Mutations at the interface of a nanobody with an Anaerotignum anti-sigma factor antagonist

The binder covers a largely hydrophobic surface on the anti-sigma factor antagonist from Anaerotignum, formed by two helical stretches and the loops beside them. It is a nanobody (VHH) of 124 residues. All structures and binding changes come from computational prediction rather than laboratory measurement.

Target sequence: MELKFLKRNRTLIIKIDGEIDHHTCEVLRGETDRAFEKMGGKNIIFRMGGVSFMDSSGIGAIIGRYKNIQRLGGRIAVAEANERVEQIFRLSAMQSLIPSFPNIDLALEYVEGGKN

Starting binder: QVQLQESGGGLVQTGGSLRLSCKASGRTDGLLLMAWSRQAPGKQREFVASIFWIGDFTYYSGSVKGRFTVSRDNAKETVYLQMNDLKPEDSAVYYCAALLRIRADDPPGSFDYWGRGTQVTVSS

The two are predicted to dock like this:
């Protein structure tokens, strides 16, 4: 699993490549939380176009970030998820909590829309 | 390996109710999603309802929303489908399915494990 962090305004953009499982989800959680705190962030976007595998631990890490961001009055979104990930997010009703967008620009409009 | 066993099917009158159960056994650590699908004679298998193992997230097909409720027993690896206001078009073999992981290259609508099914017949 590889992570890349980008900052835009108060939004942390996290590009995830590879597998999110019980081994890698701790790295995702720890590095995301550290990067978010360091920048004084408010919103998160997960860029998931390179995610090839995800189990319950990986989903849990994403939901955990949603709960934290919601407490801070921020927004969270997913961008560039493949068709299979999109389908499972729909079947789990997760998209009502963490919307999914085809590209980063639309995700940015959502998480930063009406707030500044 | 996960084994799924459905129960609770049978014959019921239009407007009646049934409760299906699906017990998961074997290596059930890390269950992500359990779902119900059904297949009527001459038709393709169709999604009915799902429950996400993390939290209380449920999802329903349009044809059953408001009539069916999916739930689980916190102490058991068991999922239930409460079917109310049953109609003849609900007659089908009902299958339980389990997903443990999301793989990017899996076909749409696929699950890792399937049960053998239980017959539901709704008479006029």
């Amino acid at each position: 699993m590889e992570l890349k962090f980008l900052k835009r305004n108060r939004t942390l953009i996290i590009k995830i490549d590879g597998e999110i499982d019980h081994h890698t989800c701790e790295v995702l959680r720890g590095e995301t939380d550290r990067a978010f705190e360091k920048m004084g962030g408010k919103n998160i976007i997960f860029r998931m176009g390179g995610v090839s595998f995800m189990d319950s631990s990986g989903i849990g890490a994403i939901i955990g970030r949603y709960k934290n961001i919601q407490r801070l009055g921020g927004r969270i979104a997913v961008a560039e998820a493949n068709e299979r990930v999109e389908q499972i997010f729909r079947l789990s009703a997760m998209q009502s909590l963490i919307p999914s967008f085809p590209n980063i620009d639309l995700a940015l409009e959502y998480v930063e829309g009406g707030k500044n | 390996q996960v084994q799924l066993q459905e129960s609770g099917g049978g014959l019921v009158q239009t407007g009646g109710s049934l409760r299906l159960s699906c017990k998961a056994s074997g290596r059930t650590d890390g269950l992500l999603l359990m779902a119900w699908s059904r297949q009527a004679p001459g038709k393709q298998r169709e999604f009915v309802a799902s429950i996400f193992w993390i939290g209380d997230f449920t999802y329903y097909s349009g044809s059953v929303k408001g009539r069916f409720t999916v739930s689980r027993d916190n102490a058991k690896e068991t999922v239930y489908l409460q079917m109310n206001d049953l109609k003849p078009e609900d007659s089908a073999v009902y299958y339980c399915a389990a997903l443990l992981r999301i793989r990017a290259d899996d076909p749409p609508g696929s699950f890792d494990y399937w049960g053998r099914g239980t017959q539901v017949t709704v008479s006029s």

Numbering runs sequentially along each chain and follows no antibody scheme. In the starting model, the binder's CDR1 and CDR2 loops lie over target residues including S56, I59, I63, L91 and S92. CDR3 makes backbone hydrogen bonds with target S52 and M54 and also reaches R84, Q87 and I88. Each mutant is made from and compared with the parent, meaning the best design so far.

(1) S110D changes a CDR3 serine that hydrogen-bonds to target R84 through both side chain and backbone. Carrying S110D, the binder is predicted to bind worse than the parent. The aspartate loses both bonds and only grazes target Q87, while contacts shift in CDR1 and CDR2. Although its charge complements arginine, it apparently cannot reproduce the geometry of the small hydroxyl.

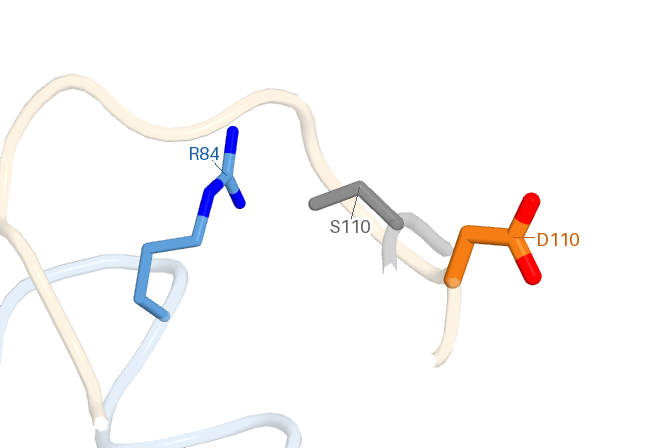
S110D beside target R84, with the old side chain in gray, the new one in orange and the target in blue. Throughout, dashed lines are the polar contacts of just the one model drawn; the text goes by what most predictions agree on, which may be fewer bonds.

(2) L99Y replaces a CDR3 leucine that rests against target I88. Upon L99Y, the complex is predicted to form far less readily. No reliable pose emerges, so the new contacts are unknown, but the long phenolic side chain may not fit the space that leucine fills.

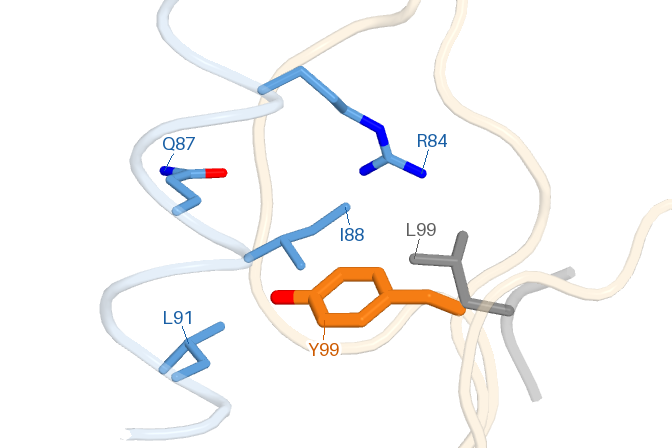
L99Y with target R84, Q87, I88 and L91.

(3) F57L alters a CDR2 phenylalanine in contact with target L97. The change seems to help predicted binding, and this mutant becomes the parent. The leucine keeps L97 and adds target A93, while binder I54 trades target S56 for I63. A branched aliphatic side chain probably fits this nonpolar patch more closely than a flat ring.

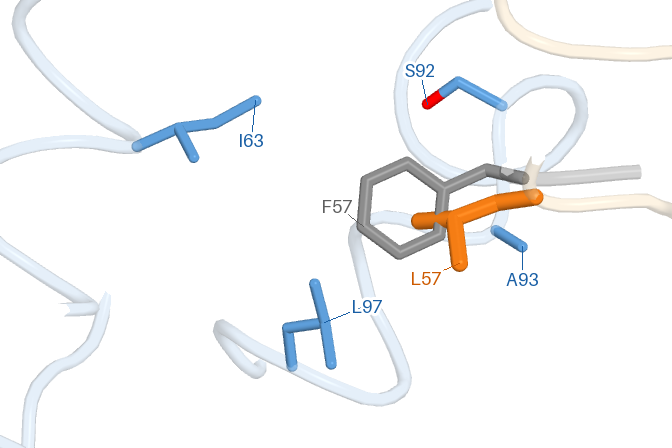
F57L with target I63, S92, A93 and L97.

(4) L33V shortens a CDR1 leucine that touches target L91 and S92 in the parent. Variant L33V is predicted to lower affinity. The valine makes no consistent contact with the target, which suggests that it lacks the necessary reach.

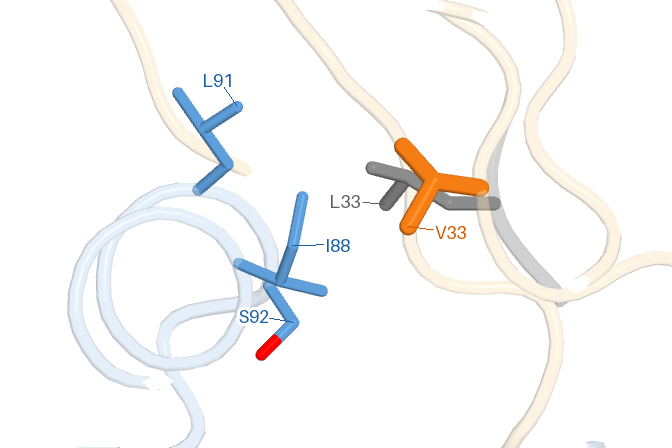
L33V with target I88, L91 and S92.

(5) L33F puts an aromatic ring in place of the same leucine, against target L91 and S92. With L33F, the binder is expected to bind more weakly than the parent. The ring retains L91 but loses S92. Since smaller and larger hydrophobic residues both fall short, shape seems to matter here, and L33 stays.

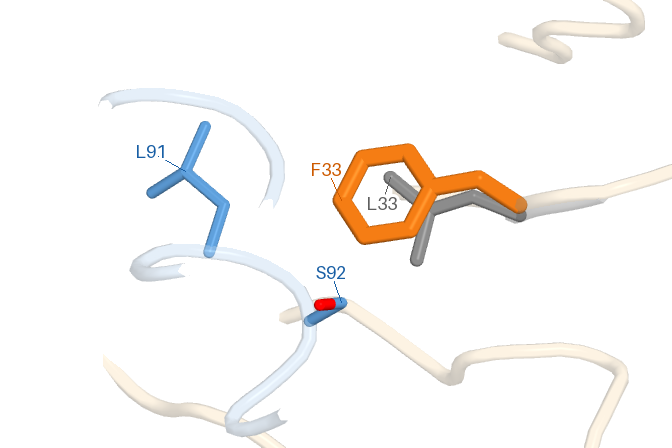
L33F with target L91 and S92.

(6) R101Q replaces a CDR3 arginine that lies against target F53. After this mutation, the modelled complex forms about as readily, and the parent is retained. The glutamine keeps F53 and also meets target D55. The contact with the ring probably relies on the methylene groups common to both side chains more than on charge.

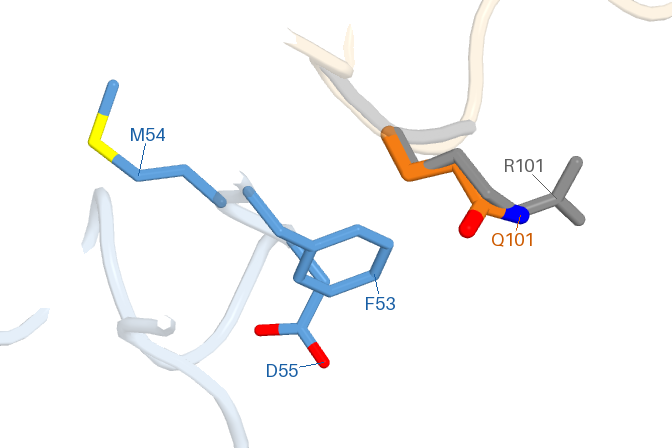
R101Q with target F53, M54 and D55.

(7) F52T substitutes threonine for a CDR2 phenylalanine that spans target I59, I63 and S92. The change appears to hurt predicted binding. The threonine keeps only S92, and binder I54 also loses I59 and I63. The likely cost is nonpolar packing on the two isoleucines, with no new interaction in return.

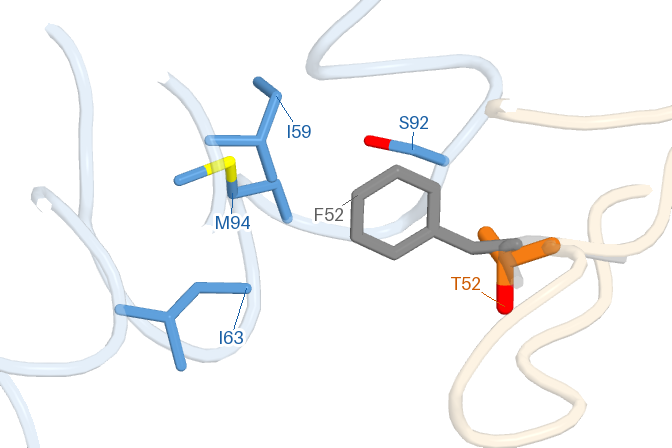
F52T with target I59, I63, S92 and M94.

(8) L32I and D106L are made together. In CDR1, L32 touches target S56 and I59, while in CDR3, D106 lies against target R84 and forms a salt bridge with it. The double mutant is predicted to roughly preserve affinity and is not carried forward. I32 contacts target D55 and S56, L106 hardly reaches R84, and binder S110 loses its side-chain hydrogen bond to that arginine. The mutations could each be neutral, or their effects could cancel.

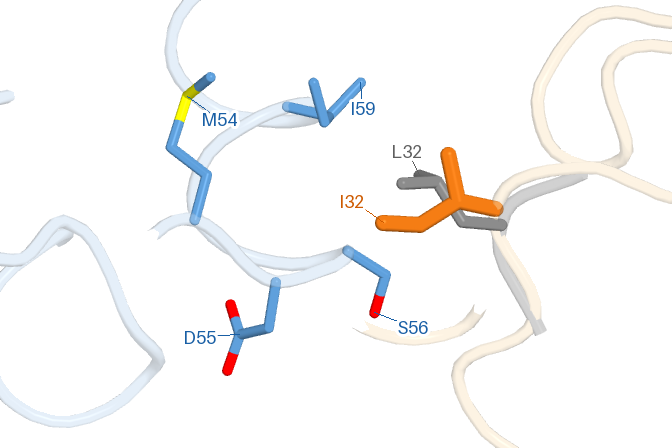
L32I with target M54, D55, S56 and I59.

(9) R103S changes the other CDR3 arginine that leans on target F53. Carrying R103S, the binder has weaker predicted binding than the parent. The serine only brushes target S52, F53 and R84, although binder I54, I102 and P107 pick up contacts. It is probably too short to cover the aromatic ring as arginine does.

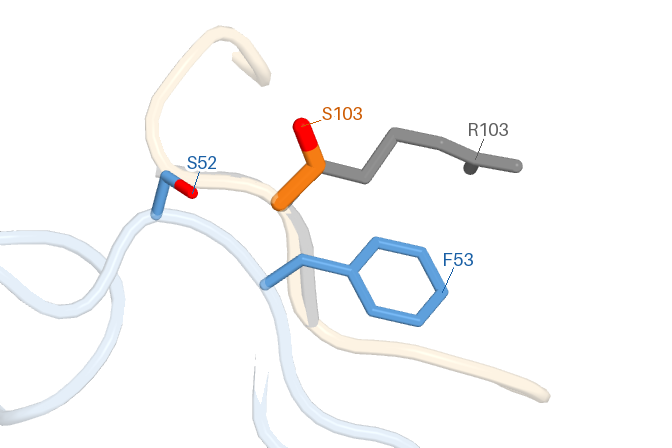
R103S with target S52 and F53.

(10) L99I exchanges the binder leucine next to target I88 for its isomer. Upon L99I, the complex is expected to form less readily. The isoleucine still touches I88, so the contacts do not explain the result. Branching nearer the backbone may be unfavorable at this position.

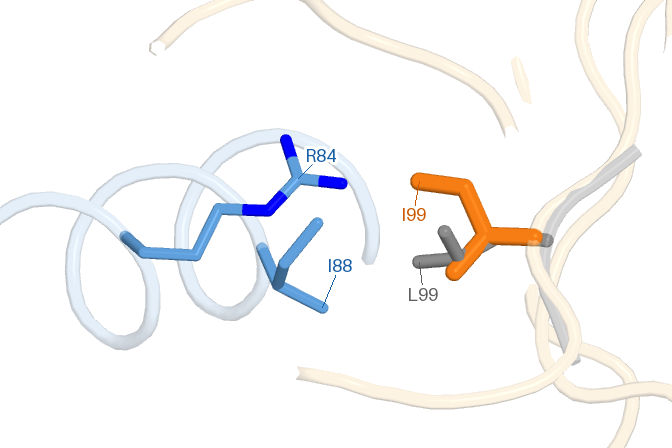
L99I with target R84 and I88.

(11) L32Q introduces an amide where the CDR1 leucine meets target S56 and I59. The change seems to hurt predicted binding severely. The binder can no longer be placed with confidence, so its contacts cannot be read. One plausible cause is the cost of burying a polar group beside I59.

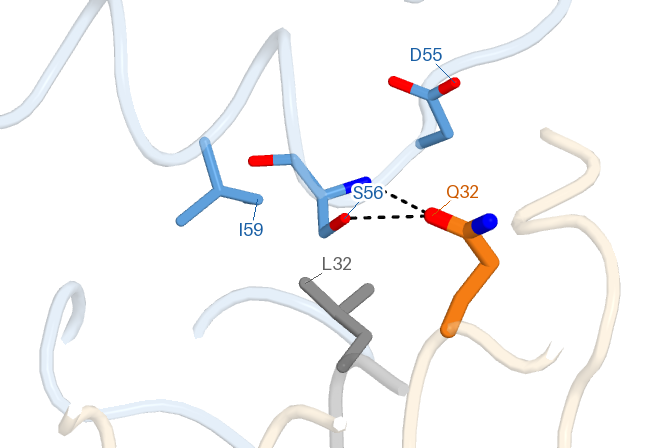
L32Q with target D55, S56 and I59.

(12) G30S and L32I are combined in CDR1, where G30 grazes target S56 and L32 contacts S56 and I59. This variant is computed to enhance affinity and becomes the parent. S30 remains in marginal contact with S56, whereas I32 keeps both partners and adds target D55. Elsewhere, binder L33 loses target L91 and S92, and binder I54 loses I63. The broader contact of I32 may contribute, and serine may restrain the loop more than glycine, but neither mutation is tested alone.

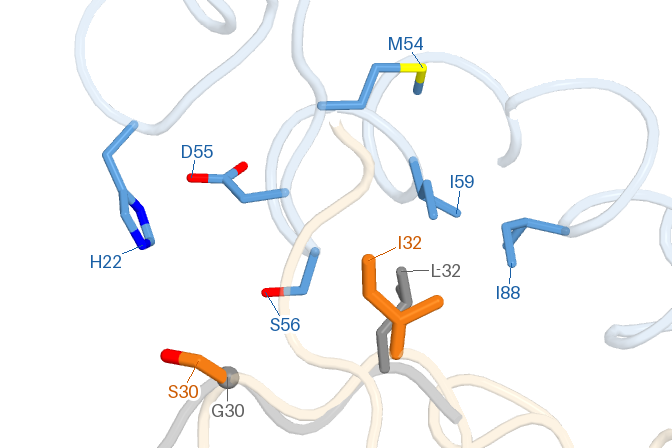
G30S and L32I with target H22, M54, D55, S56, I59 and I88.

(13) F52N replaces the CDR2 phenylalanine, which now touches target I59, I63, S92 and M94. With F52N, the binder is predicted to bind much like the parent, and F52 is kept. The asparagine sits against S92 and hydrogen-bonds to its backbone, while binder L33 regains target L91 and S92 and binder I54 regains I63. These gains may compensate for the missing ring, as nothing did for threonine in an earlier parent.

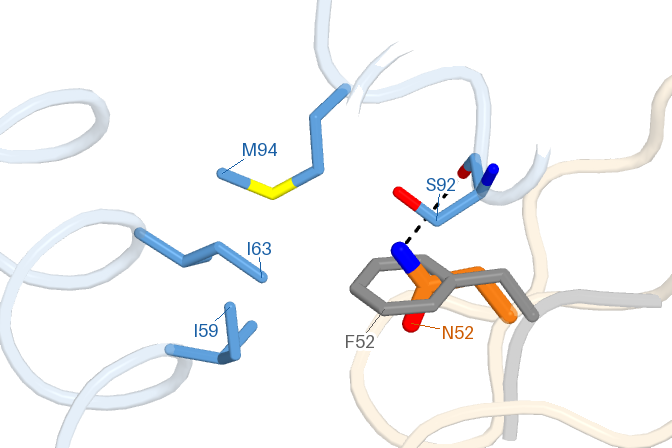
F52N with target I59, I63, S92 and M94.

(14) D106L, now made alone, replaces the CDR3 aspartate lying against target R84. Upon this mutation, the modelled complex forms less readily. The leucine scarcely meets R84, and binder S110 again loses its side-chain hydrogen bond. Binder I32 and F52 also lose target I59 and I63, respectively. The aspartate may help position R84, and L32I may have masked its loss in mutant 8.

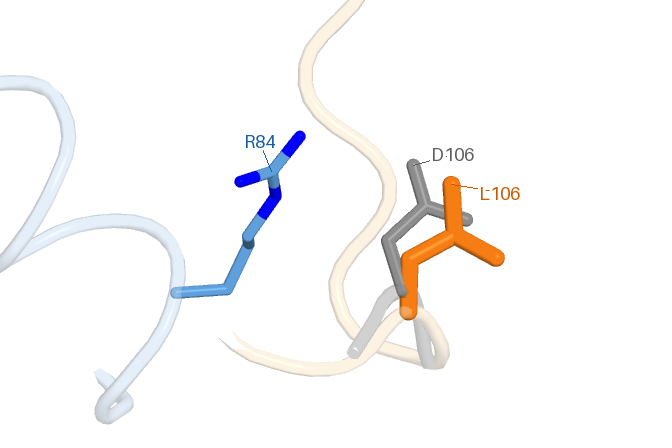
D106L with target R84.

(15) I32T and L99H change the binder isoleucine on target D55, S56 and I59 and the binder leucine on target I88. The pair is predicted to lower affinity sharply, and no dependable model of the complex results. Both mutations add polarity at nonpolar contacts, in keeping with the earlier sensitivity of these positions, but their effects cannot be separated.

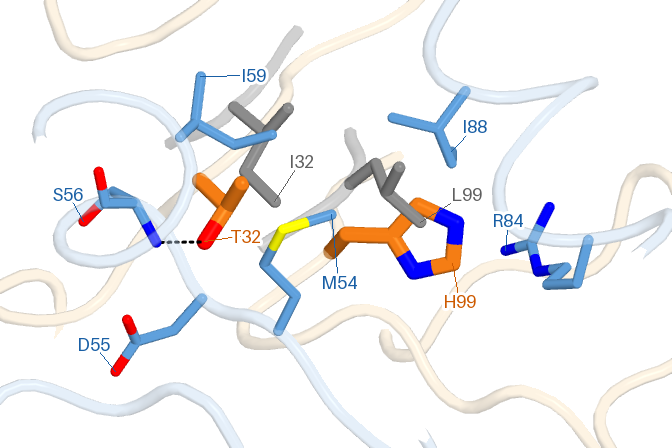
I32T and L99H with target M54, D55, S56, I59, R84 and I88.

(16) G55L adds a side chain at a CDR2 position that has no persistent contact with the target. The change seems to improve predicted binding and is carried forward. The leucine reaches target I63, and binder L33 recovers its contacts with target L91 and S92. Covering more of the hydrophobic helix surface is the likely benefit.

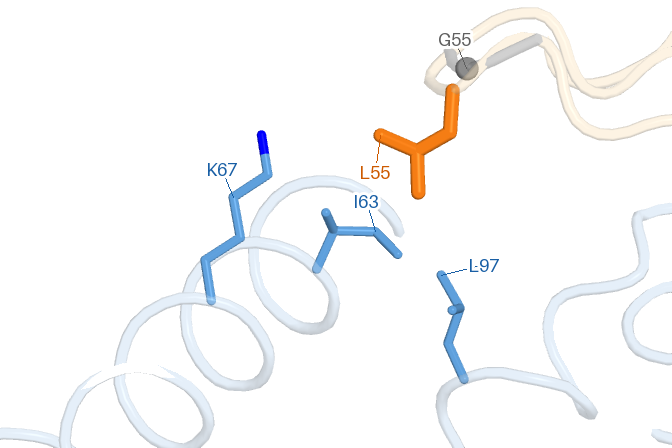
G55L with target I63, K67 and L97.

The best design is mutant 16, which carries G30S, L32I, G55L and F57L. It is predicted to bind far better than the starting nanobody, and its interface is modelled with confidence.

Final binder: QVQLQESGGGLVQTGGSLRLSCKASGRTDSLILMAWSRQAPGKQREFVASIFWILDLTYYSGSVKGRFTVSRDNAKETVYLQMNDLKPEDSAVYYCAALLRIRADDPPGSFDYWGRGTQVTVSS

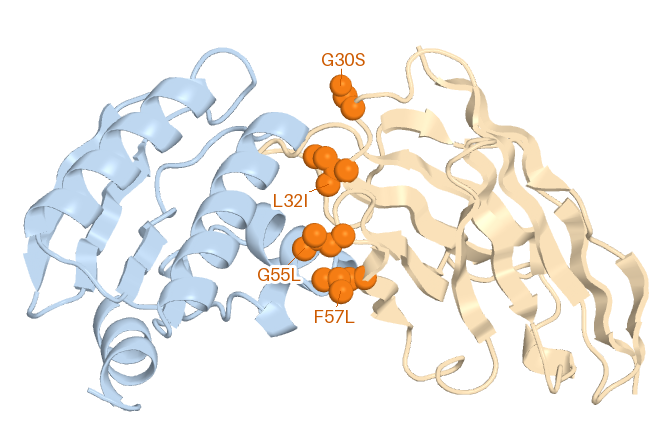
The final complex, with the target in pale blue, the binder in pale orange and the side chains that differ from the start as orange spheres.

Against this target, the predictions favor closely fitting aliphatic side chains over the helices. In CDR2, these are leucine at binder position 55, against target I63, and leucine at 57, against target A93 and L97. Binder position 32 favors a nonpolar residue beside target I59, with isoleucine doing best in combination with S30. Leucine is preferred at 33, on target L91 and S92, and at 99, on target I88. Position 52 accepts either a broadly packing phenylalanine or an asparagine that bonds to the target backbone.

Around this core, the predictions favor binder D106 and S110 next to target R84, and the long side chain of R103 on target F53, while position 101 tolerates arginine or glutamine. The backbone bonds from binder I102 and A104 to target M54 and S52 are present in both the starting and final models, as are the contacts of binder F47, S50 and Y59 with target L91, although no mutant tests them. The changes to avoid, by these predictions, are polar residues at binder position 32, altered size or branching at 33 and 99, threonine at 52, serine at 103, leucine at 106 and aspartate at 110.